The target was antibiotic biosynthesis monooxygenase from Actinomycetes.

Target sequence: MKGSVRVLLHLRVPPGEENRVEDLYHRVSRELEGTPGLLRNELLQGLAVPEEWAVLSEWRDTDAFRAWENGPHHRDATAPLRPYQNRAAGSVFGLYEVRAEY

Starting binder sequence: GEEEKEAEKEKLFAQMRGLIAEAVKVDEKIDVKAKKAKKEYEAQKKKTSSKKELKRLEKEYNARKKAIDAMFEGPYDILEAKVDVIAQQLKALN

A model of the two together, with the target as the first chain:
């Protein structure tokens, strides 16, 4: 949908930690159920670099994402994944607005 | 060769796992303090119905949560920086 937002939270998951990260992702996603404007999210593993993972979330618009990001629940809901966050290169996450889709 | 490259990668992954385990321990310490702060806040709320007192308690609770986060911010940043160095070393081996 044009105008919707995609957020890409980067993770570093070394070999042997995969099941733990998946379990943590499920806990985080359960806490996020019902969040206004959150349409879906997915846990992705890189094909070129298998230890580089991401959570891709889809938000109705920028306002919905910013309301959640600035709200009181954002830190508690995402805290379990914090040890695996990949904050290299100065960006916590990728933030994109959808300009077109099929 | 290829055997030496794969052995070095495993050493780097082991170091990364160790640093992540340290970060988890920091998060556990934060969690212990946060749970205690929440428990005490909830108990204090039960002792009053005053809107003014409830607002004061909430302000103190929020400040306490921020203080807990600040206490561990430095140690957490150090561990993240070390993981990032290892990640860069892994990239250089490809």
């Amino acid at each position: 949908m044009k105008g919707s937002v995609r957020v890409l939270l980067h993770l570093r998951v070394p070999p042997g930690e995969e099941n733990r990260v998946e379990d943590l992702y499920h806990r985080v996603s359960r806490e996020l159920e019902g969040t206004p404007g959150l349409l879906r999210n997915e846990l992705l593993q890189g094909l070129a670099v298998p230890e580089e993972w991401a959570v891709l979330s889809e938000w109705r618009d920028t306002d919905a994402f910013r309301a959640w990001e600035n709200g009181p629940h954002h830190r508690d809901a995402t805290a379990p994944l914090r040890p695996y966050q990949n904050r290299a290169a100065g960006s916590v996450f990728g933030l994109y607005e959808v300009r077109a889709e099929y | 060769g290829e055997e030496e490259k794969e052995a070095e990668k495993e050493k780097l992954f082991a170091q990364m796992r160790g640093l992540i385990a340290e970060a988890v321990k920091v998060d556990e310490k934060i969690d212990v303090k946060a749970k205690k702060a929440k428990k005490e806040y909830e108990a204090q709320k039960k002792k009053t119905s005053s809107k003014k007192e409830l607002k004061r308690l909430e302000k103190e609770y929020n400040a306490r949560k921020k203080a807990i986060d600040a206490m561990f911010e430095g140690p957490y940043d150090i561990l993240e920086a070390k993981v990032d160095v290892i990640a860069q070393q892994l990239k250089a081996l490809n």

Every structure and outcome described here was computed, and nothing about binding was measured.

## Step 1: D27F+D84L

The binder substitutions D27F+D84L left predicted affinity about the same. In helix 1, D27 had formed a salt bridge with target R82 and rested against P83, whereas phenylalanine lay against target A79 and P80. In helix 2, D84 had only grazed target A88, and leucine packed against target R87. Binder A23 lost its contact with P83. The new packing may have roughly offset the losses, and the starting design remained the parent sequence.

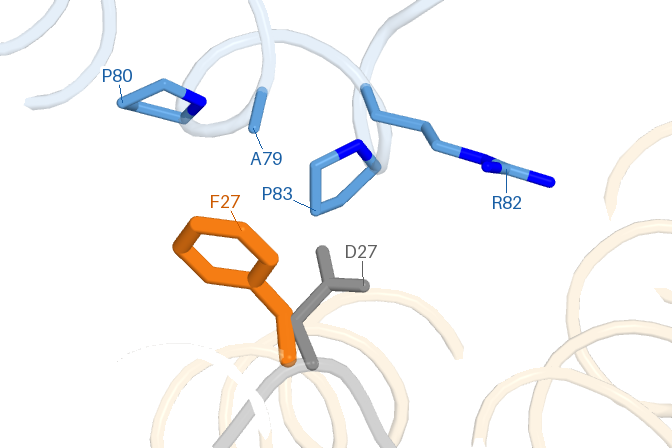
D27F beside target A79, P80, R82 and P83, with the old side chain in gray, the new one in orange and target residues in blue. Each close-up shows one of several predicted models, with close polar atoms joined by dashes; the text counts only contacts that most of the models share.

## Step 2: Y76D

Y76D underperformed the parent sequence in silico. The helix 2 tyrosine had packed against target R82 and hydrogen-bonded to its backbone. Aspartate formed a salt bridge with that arginine instead, while binder D27 lost its own bridge to it. The binder had apparently given up an aromatic contact merely to move a charge pair, and the tyrosine was kept.

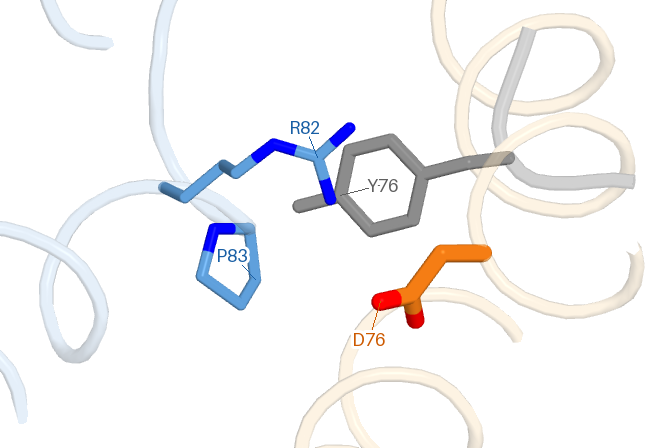
Y76D with target R82 and P83.

## Step 3: F13H+D77I

With F13H+D77I, the modelled interface deteriorated. F13, in helix 1, had covered target P14, P15 and E51, but histidine only brushed P15 and G16. In helix 2, D77 had skimmed target R87, and isoleucine found no lasting partner.

The binder also shifted. Its I20 reached target E17, and its D31 and A34 reached target R75, but M16 left target R12 and R17 lost its hold on target P14 and P15. A more polar ring may have suited the prolines poorly, although the two substitutions were not separated. Neither was retained.

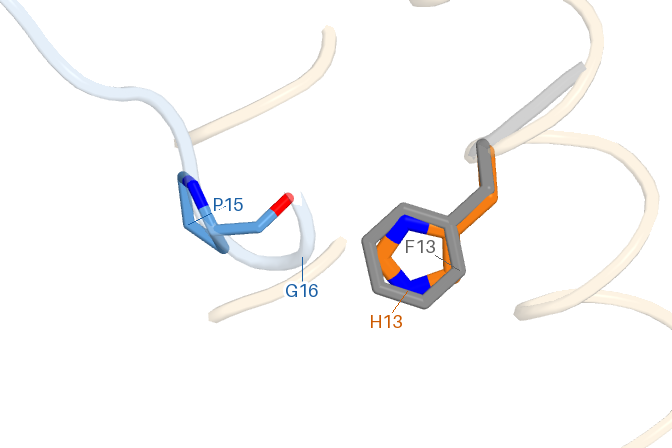
F13H near target P15 and G16, with the old binder laid onto the new pose.

## Step 4: F13W+R17F

Predicted affinity was far lower for F13W+R17F. In the parent sequence, both helix 1 residues met target P14, and R17 also lay against target E17 and hydrogen-bonded to the backbone of P15. The variant could not be placed reliably, so its contacts were unknown. Tryptophan is bulkier than phenylalanine, and a phenyl side chain cannot donate hydrogen bonds as arginine does, so either change might have hurt. The pair was discarded.

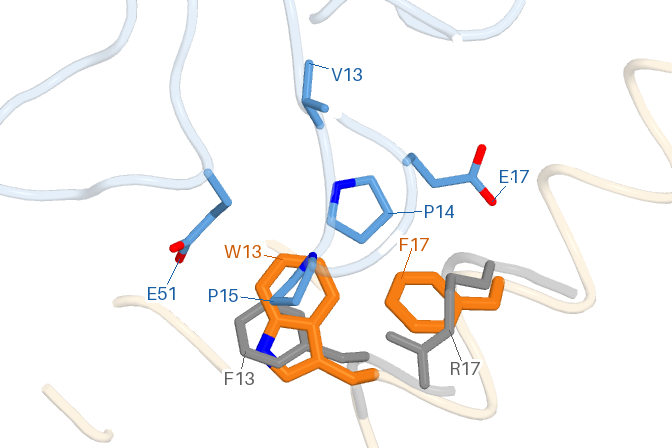
F13W+R17F laid onto the parent's pose, with target V13, P14, P15, E17 and E51.

## Step 5: F13M

F13M alone underperformed by a wide margin in silico. Where phenylalanine had sat against target P14, P15 and E51, methionine yielded no dependable binding arrangement. Aromatic rings often stack well on proline, which suggested that this site needed a flat ring and that a flexible hydrophobic chain was not enough. The binder kept F13.

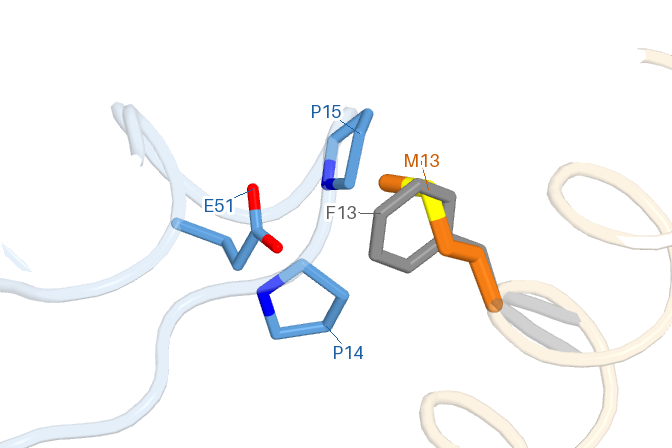
F13M laid onto the parent's pose, with target P14, P15 and E51.

## Step 6: K65S

K65S improved the modelled interface. The helix 2 lysine had made no consistent contact, and serine touched target R75 only lightly. The gains lay elsewhere: binder A34 packed against R75, binder Y61 met target P72, and binder E80 hydrogen-bonded to the backbone of target R87. Removing a long, positive side chain near an arginine may have let the surfaces settle together. This variant became the parent sequence.

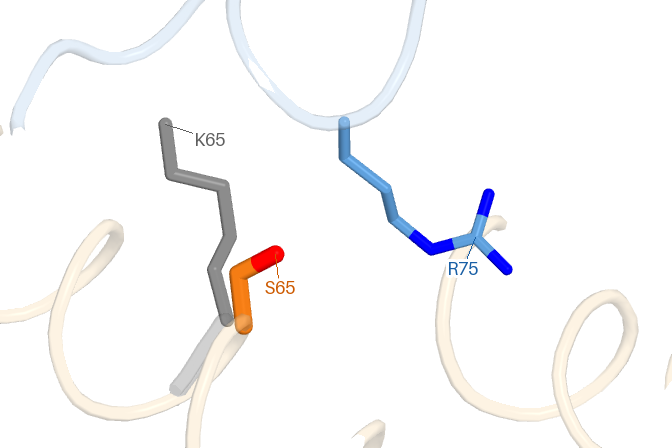
K65S beside target R75, with the old binder laid onto the new pose.

## Step 7: Y76F+E80G

Y76F+E80G, both in helix 2, performed on a par with the new parent sequence in silico. Phenylalanine packed against target R82 and R87 as tyrosine had, suggesting that the ring mattered more than its hydroxyl. Glycine gave up E80's packing against R87 and its hydrogen bonds to the backbone of target R87 and A88, while binder D84 gained contact with A88. The pair was not carried forward.

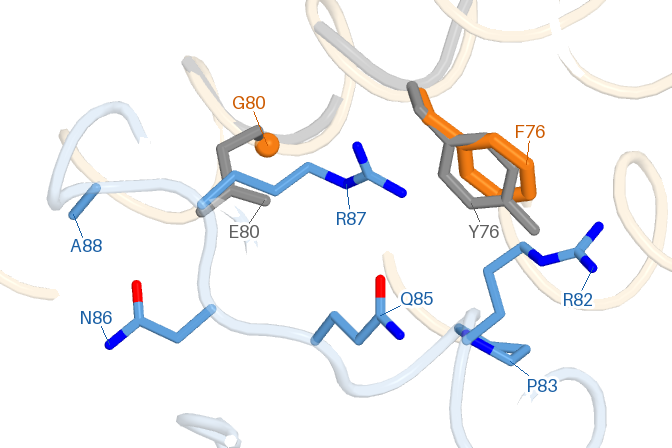
Y76F+E80G with target R82, P83, Q85, N86, R87 and A88.

## Step 8: D84G

Predicted affinity was essentially unchanged by D84G. The helix 2 aspartate had formed a salt bridge with target R12, and glycine put nothing in its place. Surface charge pairs often contribute little because water solvates the separated partners well, which may have applied here. The parent sequence kept D84.

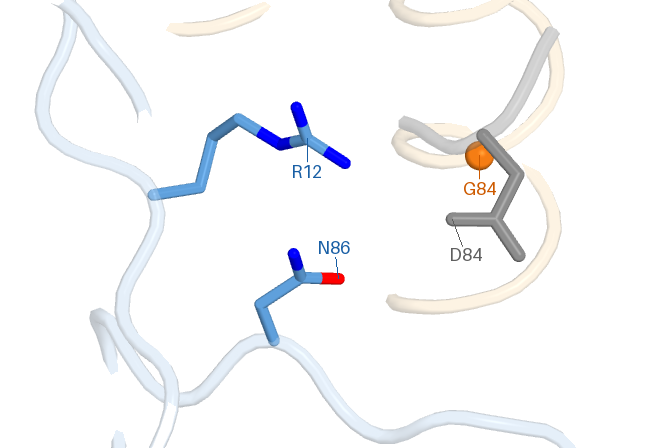
D84G with target R12 and N86.

## Step 9: Y41W+E80G

Y41W+E80G outperformed the parent sequence in silico. In helix 1, Y41 had scarcely reached target P72, whereas the larger tryptophan packed against it. Glycine again removed the contacts of binder E80 with target R87 and A88. Better coverage of the proline was a plausible explanation, but neither substitution was tested alone. Both joined K65S in the parent sequence.

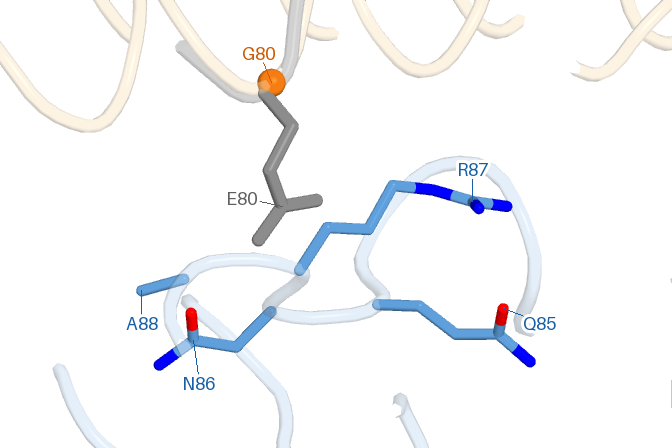
E80G with target Q85, N86, R87 and A88.

## Step 10: F13N+R17K

The modelled interface deteriorated sharply with F13N+R17K. Asparagine still met target P15 but lost the ring's contacts with P14 and E51. Lysine preserved arginine's packing against target P14 and its hydrogen bond to the P15 backbone, though it no longer met E17. Farther away, binder D27 left target P83, and binder D84 lost its bridge to target R12. Loss of the ring was a likely contributor, given step 5, and both substitutions were dropped.

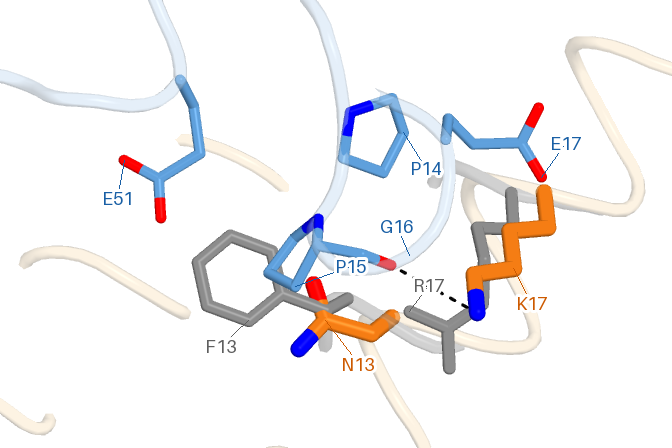
F13N+R17K with target P14, P15, G16, E17 and E51.

## Step 11: D69Q+Y76D

D69Q+Y76D lowered predicted affinity. In helix 2, D69 had formed salt bridges with target R75 and R82, and Y76 had lain against target R82 and R87. Their replacements only skimmed those arginines. Binder D31 and A34 also lost R75, although binder D27 and W41 gained packing against target R82 and H73, respectively. As in step 2, a short acid seemed a poor replacement for the ring, and neutralizing D69 may have added to the cost. The parent sequence stood.

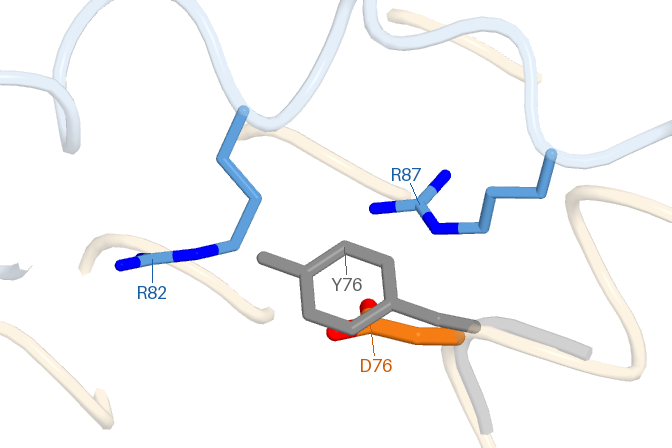
Y76D with target R82 and R87.

## Step 12: L90Y

L90Y greatly underperformed in silico. Near the end of helix 2, leucine had made only glancing contact with target E51, and tyrosine packed against it. However, binder F13 lost target P14, and binder D27 lost target P83. The bulky ring may have gained its contact by disturbing more valuable packing, so L90 was kept.

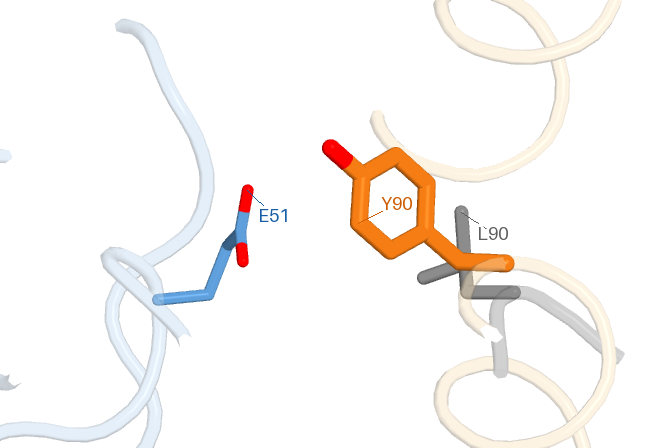
L90Y beside target E51.

## Step 13: D31E+E58V

With D31E+E58V, the modelled interface neither improved nor deteriorated appreciably. In helix 1, the longer glutamate failed to keep D31's salt bridge with target R75, and binder A34 also parted from that arginine. In helix 2, valine rested against target P72 as E58 had, suggesting that this contact needed no charge. Neither substitution was adopted.

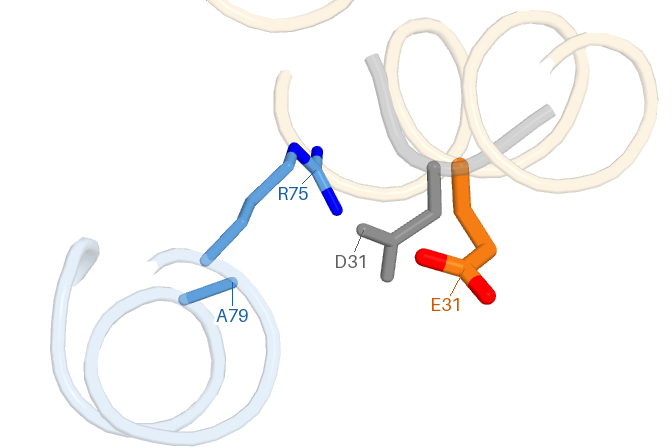
D31E with target R75 and A79.

## Step 14: F13A+L90E

Predicted affinity fell steeply with F13A+L90E. Alanine touched target P15 but no longer covered P14 or E51. Glutamate traded leucine's faint contact with target E51 for a salt bridge with target R12, which binder D84 lost. Binder S65 gained hydrogen bonds to target R75 and binder D27 met target R82, while binder D31 lost its bridge to R75. The new contacts apparently could not make up for the missing ring, though L90E may have carried its own cost. The variant was set aside.

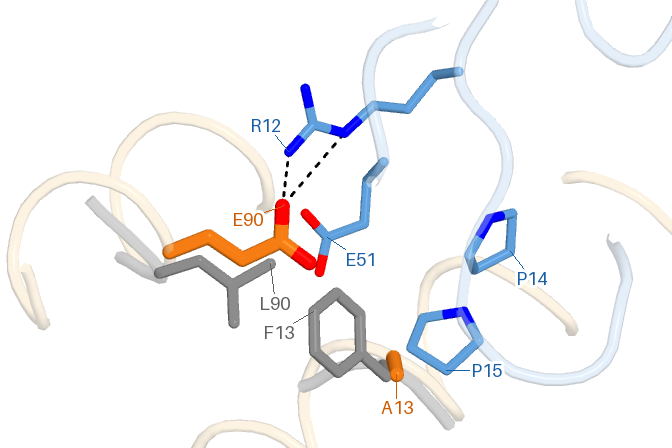
F13A+L90E with target R12, P14, P15 and E51.

## Step 15: M16R+I20F

M16R+I20F severely underperformed the parent sequence in silico. Both original helix 1 residues had packed against target P14, and I20 had also met target Y84. The variant's position was too uncertain for contacts to be read. A charge in this nonpolar cluster, or a ring too large for the space, could have disrupted the fit. The binder retained M16 and I20.

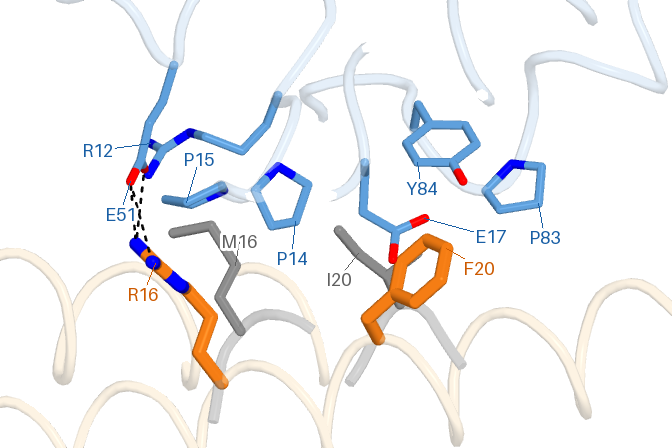
M16R+I20F laid onto the parent's pose, with target R12, P14, P15, E17, E51, P83 and Y84.

## Step 16: D31N

D31N made little difference to predicted affinity. Asparagine, similar in size but neutral, replaced the salt bridge to target R75 with light contact to R75 and A79. Together with step 13, this suggested that the bridge was dispensable. The parent sequence was unchanged.

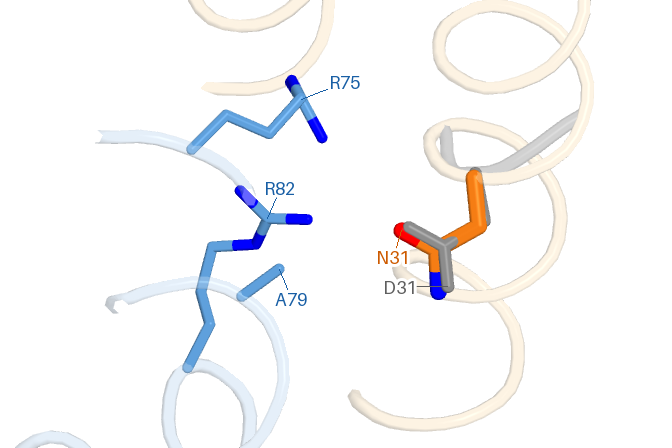
D31N with target R75, A79 and R82.

## Step 17: D27S+I30R

Predicted affinity was higher with D27S+I30R, both in helix 1. Serine only brushed target P83, where D27 had packed. I30 had hardly reached target R75 and R82, whereas arginine formed a salt bridge with target D76, and binder K38 lost its bridge to that residue.

Binder W41 gained packing against target H73, and binder Y61 and N62 gained hydrogen bonds to target D76 and R75, respectively, while binder D31 and A34 lost R75. The rearranged polar network may have fitted this target helix better, but neither substitution could be credited alone. Both were kept.

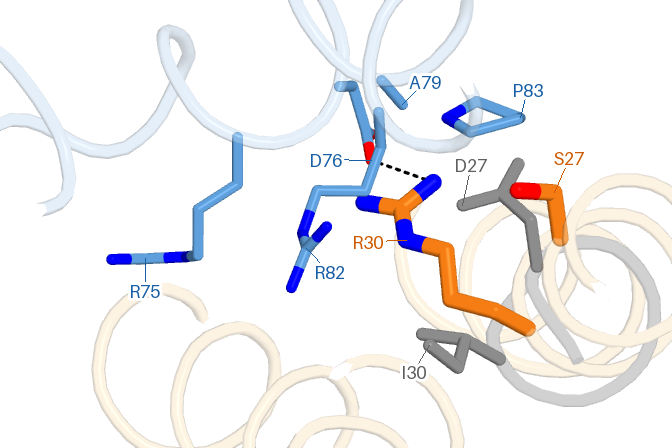
D27S+I30R with target R75, D76, A79, R82 and P83.

## What the predictions favored

The best design carried D27S+I30R+Y41W+K65S+E80G. It far outperformed the starting design in silico, and its interface was predicted with confidence.

Final binder sequence: GEEEKEAEKEKLFAQMRGLIAEAVKVSEKRDVKAKKAKKEWEAQKKKTSSKKELKRLEKEYNARSKAIDAMFEGPYDILGAKVDVIAQQLKALN

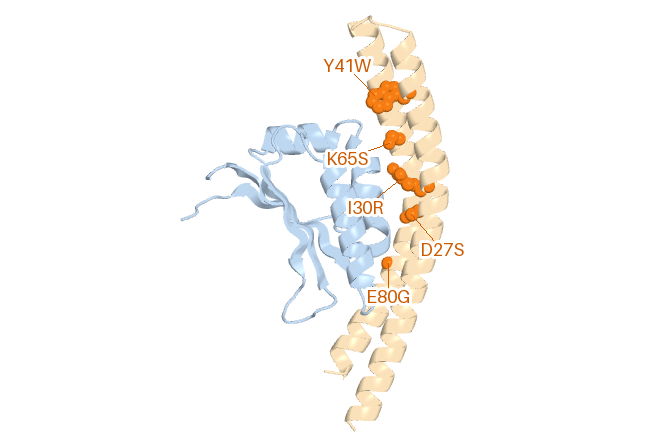
The final complex, with the target in pale blue, the binder in pale orange and side chains that differ from the start as orange spheres.

The predictions favored close nonpolar packing over the target's prolines. Binder F13, M16, R17 and I20 gathered around target P14, with R17 also hydrogen-bonding to the P15 backbone, and the small A23 and V24 met target P83. Around target P72, the best design placed the aromatic W41 and Y61 alongside E58 and N62.

Along the target's charged surface, the predictions favored a ring at binder position 76 against target R82, and a small, neutral serine at position 65 beside target R75. Arginine at position 30, facing target D76, was favored in combination with serine at 27. Binder E73 paired with target R82 and R87 but was never varied, whereas the acids at binder positions 31, 80 and 84 appeared expendable.

The predictions argued most consistently against replacing binder F13, since every variant lacking it underperformed. They also disfavored aspartate at binder position 76, tyrosine at 90, and the combined charge and bulk of M16R+I20F. An added contact was no sign of higher predicted affinity when it came at the expense of packing around target P14.